# A nanobody against a Steinernema glutaredoxin domain-containing protein

Target sequence: MQIFNRFVLGFCLVGSVFARPVKTPESTEDVARDIARDIETHKVMLYSKTYCPFSKAMKALLENYDIKDMKVVELDLEEKMHDMQDYLETLSGIHTVPQLFVKGKFVGNFEETEVKEDTGELQKILRDATAI

Starting nanobody: EVQLQASGGGLVQAGGSLRLSCAASRSVSSMLMVGWYRQAPGKQRELVASIVGIRIIFYPDSVKGRFAISRDNAENTVYLQMNSLKPEDTAVYYCNTAPSEVQEFWGQGTQVTVSS

The site on this Steinernema glutaredoxin domain-containing protein includes helical stretches at Pro53–Leu61 and Phe110–Asp118, plus a largely hydrophobic segment around Phe11. At the start, the nanobody's CDR1 and CDR2 cover target Pro53, Phe54 and Ala57, while CDR3 reaches Phe11 and Asn109–Glu111.

All structures and binding effects described here are computed, and none has been measured. Residues are numbered sequentially along each chain, without an antibody numbering scheme. Each mutant is compared with the parent sequence, meaning the best design up to that point.

## The CDR2 edge and the CDR3 loop

I56L leaves predicted affinity essentially unchanged. In CDR2, Ile56 rests against target Ala57 and Phe110, and leucine keeps only the Ala57 contact. The position seems to tolerate either shape, and isoleucine stays.

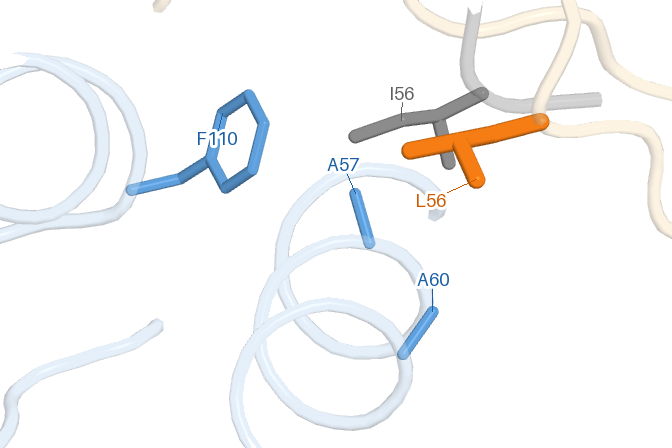
I56L near target Ala57, Ala60 and Phe110, with the old side chain gray, the new one orange and target residues blue. In every panel, a dashed line is a polar contact in that particular model; a bond that most other predictions lack is treated as absent in the text.

E104D sharply decreases predicted affinity. The binder's Glu104 lies against target Gly10 and Phe11 and hydrogen-bonds to the Phe11 backbone. The mutant has no reliable docked structure, but aspartate, one methylene shorter, may be unable to reach that backbone.

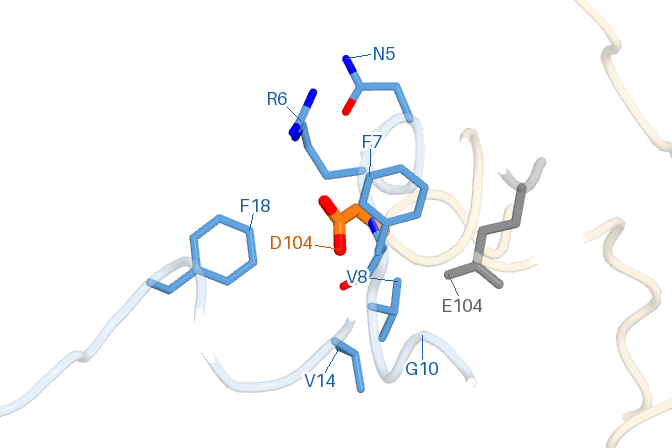
E104D laid onto the parent's pose, near target Phe7, Val8 and Gly10.

With V102H, predicted affinity increases. Val102 in CDR3 only grazes target Leu13 and Thr96, and histidine similarly grazes Leu13 and Asn109. The binder's Glu104 gains packing against Leu13, so the benefit may come from a small adjustment of the loop. His102 joins the parent sequence.

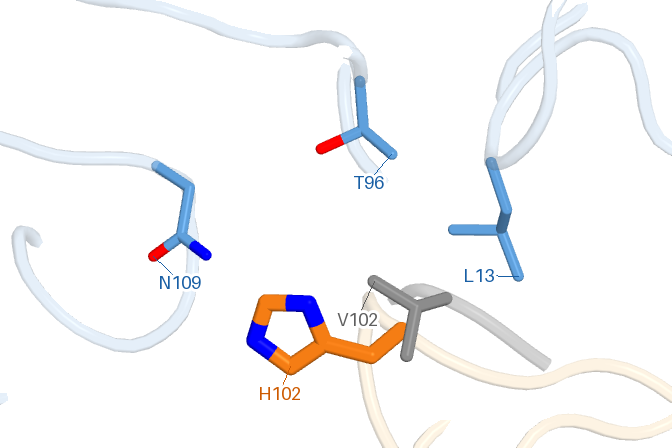
V102H with target Leu13, Thr96 and Asn109.

S100L brings a large decrease in predicted affinity. The binder's Ser100 makes only glancing contact with target Leu13, Phe54 and Glu111, and with leucine the complex cannot be modelled confidently. A lightly touching residue may still have little room to grow.

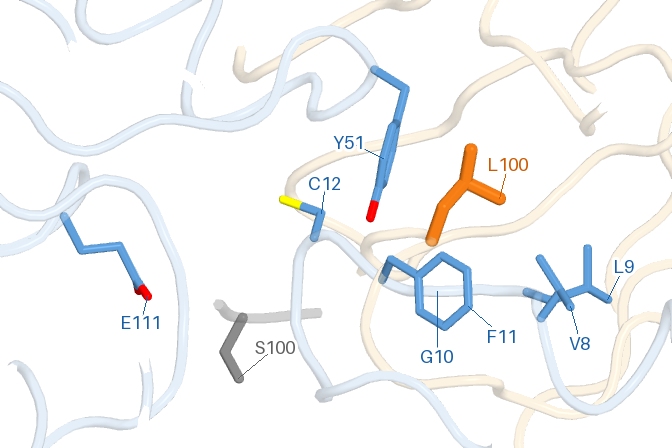
S100L laid onto the parent's pose, near target Gly10, Phe11, Tyr51 and Glu111.

For E101L, predicted affinity decreases steeply. The binder's Glu101 packs against target Phe54 and Asn109–Glu111, hydrogen-bonding to Asn109 and the backbone of Phe110 and Glu111. Leucine removes a like charge near Glu111 but cannot make those side-chain bonds, which probably matter more. No dependable binding mode emerges.

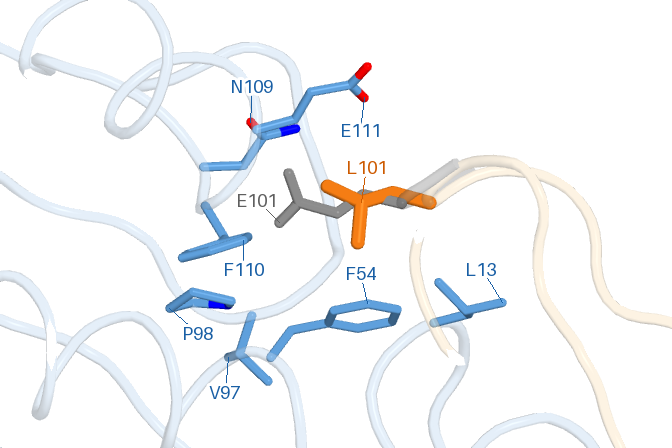
E101L with target Phe54, Asn109, Phe110 and Glu111.

Q103E has no appreciable effect on predicted affinity. Glutamine and glutamate at this CDR3 position both just brush target Leu13, and the added charge finds no partner. Gln103 is retained.

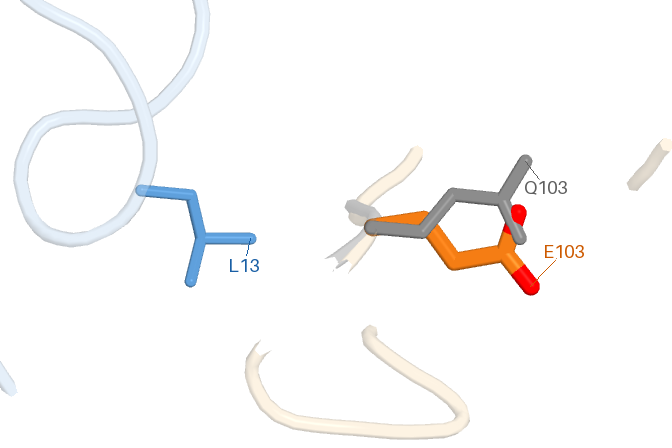
Q103E beside target Leu13.

Predicted affinity decreases greatly with S100M. The binder's small, lightly contacting serine gives way to a long, flexible side chain, and the placement on the target becomes uncertain. Together with the leucine result, this suggests that size is the obstacle.

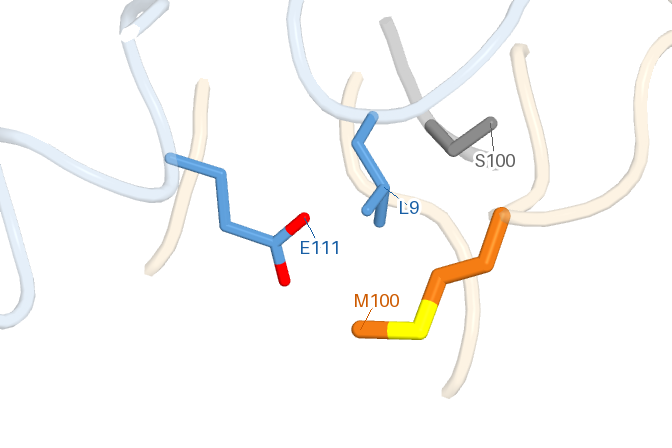
S100M near target Leu9 and Glu111.

## Across the target's helices

F58R+E104H strongly decreases predicted affinity. In the parent sequence, Phe58 of CDR2 lies against target Lys56, and Glu104 against target Leu13. Arginine could repel the lysine, and histidine removes a carboxylate from a position already sensitive to change. The mutant yields no trustworthy complex, and neither substitution can be blamed individually.

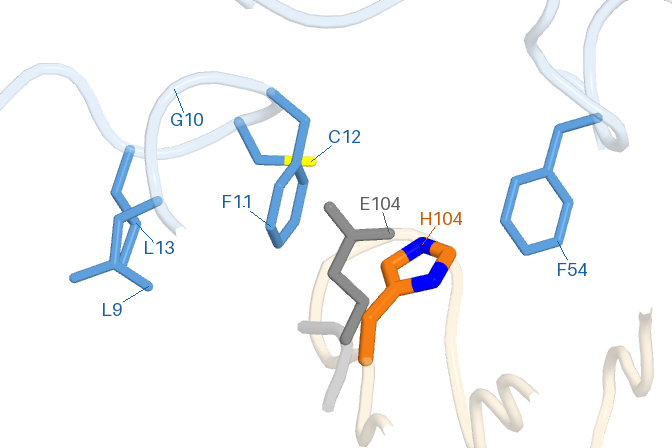
E104H with target Gly10, Phe11, Leu13 and Phe54.

Predicted affinity holds steady with L32R. Leu32 in CDR1 packs against target Phe54 and Glu111. Arginine preserves both contacts and adds salt bridges to Glu111 and Glu114, but the cost of shedding water from the charges may cancel their benefit. Leucine remains.

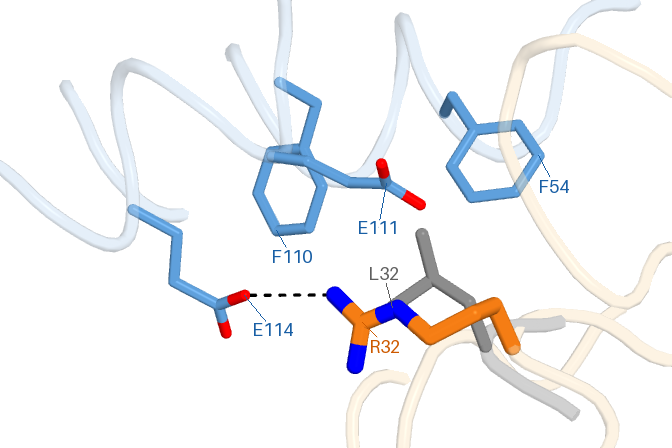
L32R with target Phe54, Phe110, Glu111 and Glu114.

S50P+E101L also goes after two binder positions at once, and predicted affinity decreases heavily. Ser50 in CDR2 touches target Pro53, while Glu101 supplies the hydrogen bonds to target Asn109–Glu111. No convincing arrangement is found for the mutant. Since E101L alone causes a large loss, the proline's own effect remains unknown.

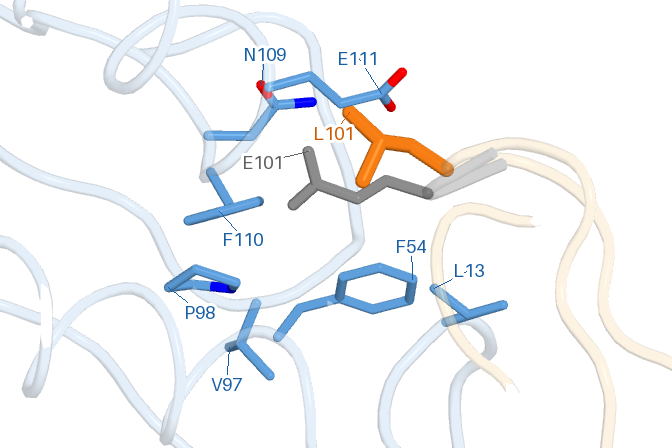
E101L laid onto the parent's pose, near target Phe54, Asn109, Phe110 and Glu111.

M33L+I54K increases predicted affinity. In CDR1, leucine retains methionine's contacts with target Pro53 and Phe54. In CDR2, Ile54 has no persistent contact, whereas Lys54 forms a salt bridge with target Asp118, packs against Glu114 and hydrogen-bonds to it through the lysine's backbone.

The nanobody also shifts: its Arg55 pairs with target Asp118, Leu32 reaches Phe110, and Ile56 meets Ala60. Binder Leu47 and Ser50 leave target Pro53, and Tyr37 loses its hydrogen bond to the backbone of target Tyr51. Charge complementarity is a plausible source of the gain, though neither substitution is tested alone. Both enter the parent sequence.

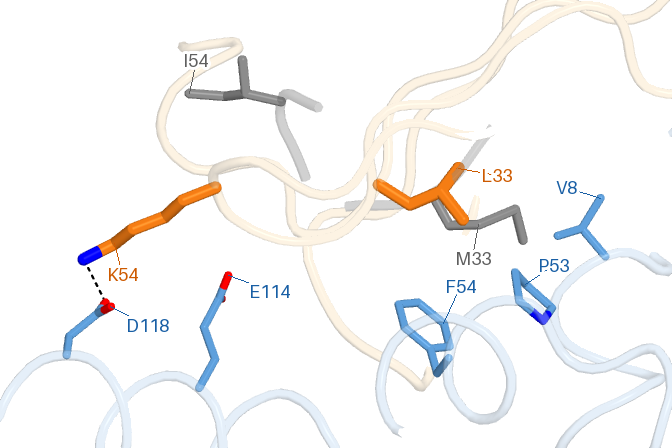
M33L+I54K with target Pro53, Phe54, Glu114 and Asp118.

## In and around the CDR loops

S100T leaves predicted affinity about level. Like serine, threonine hardly touches target Phe54, although the binder's His102 now packs against target Thr96. This fits a preference for small, polar side chains at position 100, and serine is kept.

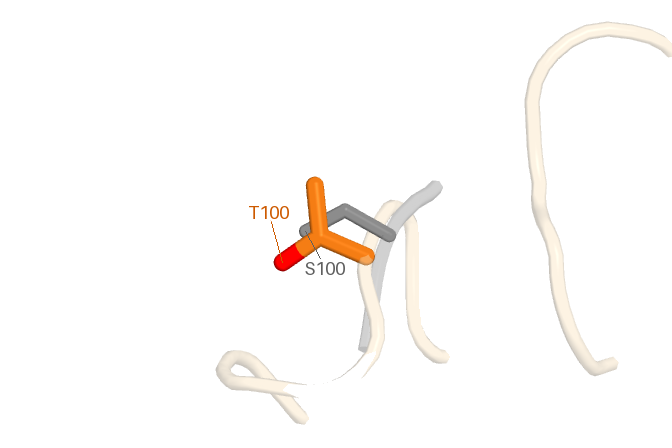
S100T, with no target residue close enough to be drawn.

G53F produces a large decrease in predicted affinity. Gly53 in CDR2 skims target Phe110 and Glu114, and phenylalanine packs against both. However, the nanobody moves: its Leu47 and Val52 gain contact with target Pro53, while Lys54 loses its packing and hydrogen bond with Glu114, and Leu32 leaves Phe110. The ring appears to displace more useful interactions than it creates.

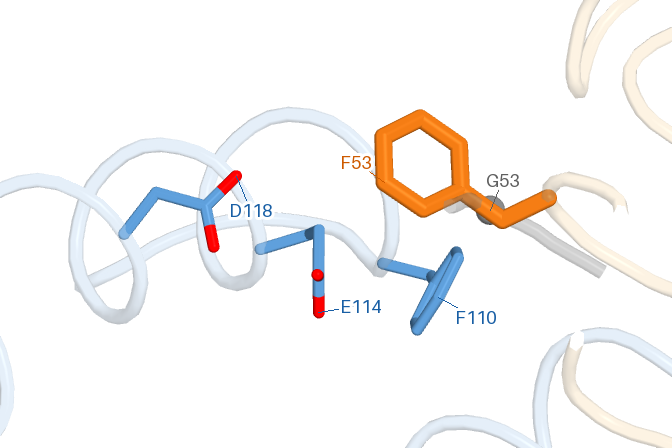
G53F with target Phe110, Glu114 and Asp118.

Predicted affinity increases with F58L. The binder's Phe58 rests on target Lys56 and Ala57, whereas leucine sits against Pro53 and Lys56. The nanobody resettles, and its Glu104 regains the Gly10 contact and Phe11 backbone hydrogen bond seen at the start. The smaller hydrophobic side chain may let CDR2 and CDR3 engage together. Leu58 is carried forward.

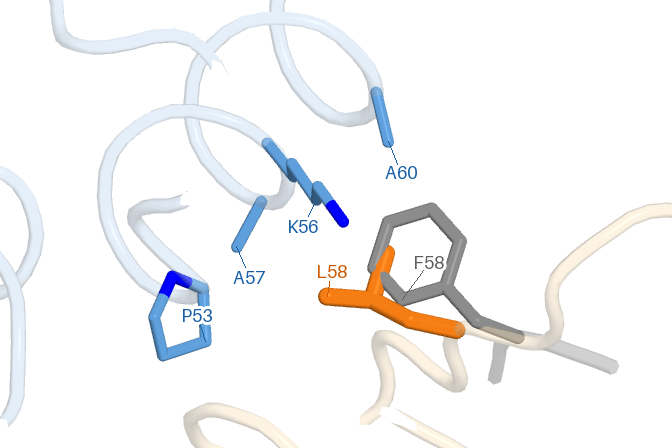
F58L with target Pro53, Lys56, Ala57 and Ala60.

Under K54N+L58Q, predicted affinity decreases substantially. The binder's Asn54 keeps none of the lysine's steady contacts with target Glu114 and Asp118. Gln58 still touches target Lys56 and gains a hydrogen bond to the Pro53 backbone, but binder Arg55 loses its salt bridge, and Ile56 leaves target Ala57 and Leu61. CDR2 seems to loosen overall, although the two effects cannot be separated.

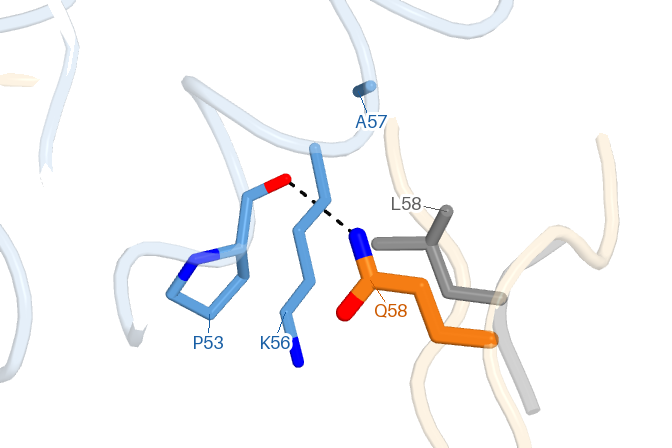
L58Q with target Pro53, Lys56 and Ala57.

T97P markedly decreases predicted affinity. Thr97, at the base of CDR3, has no lasting target contact, so lost contacts do not explain why the mutant's position becomes uncertain. Proline lacks a backbone NH and may distort the strand supporting the loop.

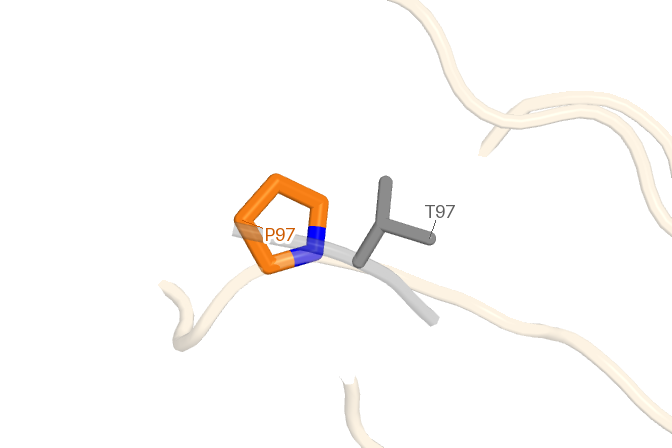
T97P, with no target residue close enough to be drawn.

V34L makes little difference to predicted affinity. Neither valine nor leucine at this CDR1 position engages the target consistently, and the parent sequence keeps valine.

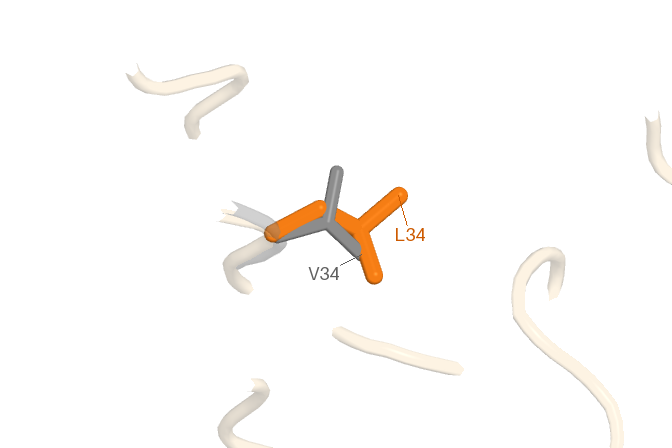
V34L, with no target residue close enough to be drawn.

## The assembled interface

The best design overall carries M33L+I54K+F58L+V102H. Its predicted affinity is far higher than the starting nanobody's, and its interface is modelled with confidence.

Final nanobody: EVQLQASGGGLVQAGGSLRLSCAASRSVSSMLLVGWYRQAPGKQRELVASIVGKRIILYPDSVKGRFAISRDNAENTVYLQMNSLKPEDTAVYYCNTAPSEHQEFWGQGTQVTVSS

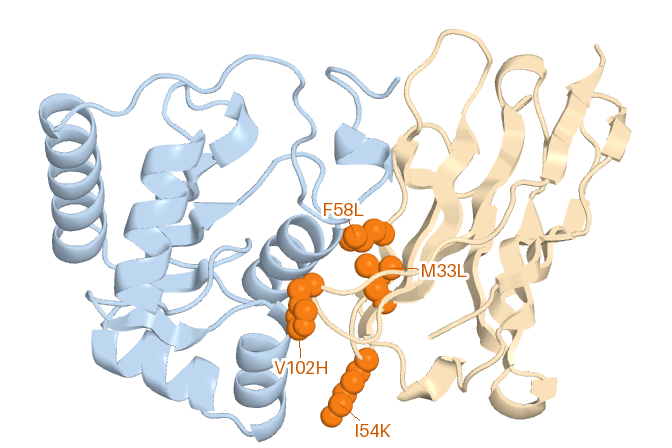
The final complex, with the target pale blue, the binder pale orange and side chains that differ from the start as orange spheres.

The predictions favor hydrophobic cover over target Pro53, Phe54, Ala57, Leu61 and Phe110, supplied by binder Leu32, Leu33, Val52, Ile56 and Leu58. At position 58, leucine is preferred to phenylalanine. Around this core, they favor glutamate at binder position 101 for hydrogen bonds to target Asn109–Glu111, and at 104 for the Phe11 backbone. Histidine is preferred to valine at 102. Basic binder residues at 54 and 55 appear to suit target Asp118, although extra salt bridges from position 32 bring no net benefit.

The models argue for keeping glycine at binder position 53 and serine or threonine at 100. They disfavor bulky hydrophobic side chains at those two positions, proline at 97, shortening Glu104, and giving up the hydrogen bonds of Glu101.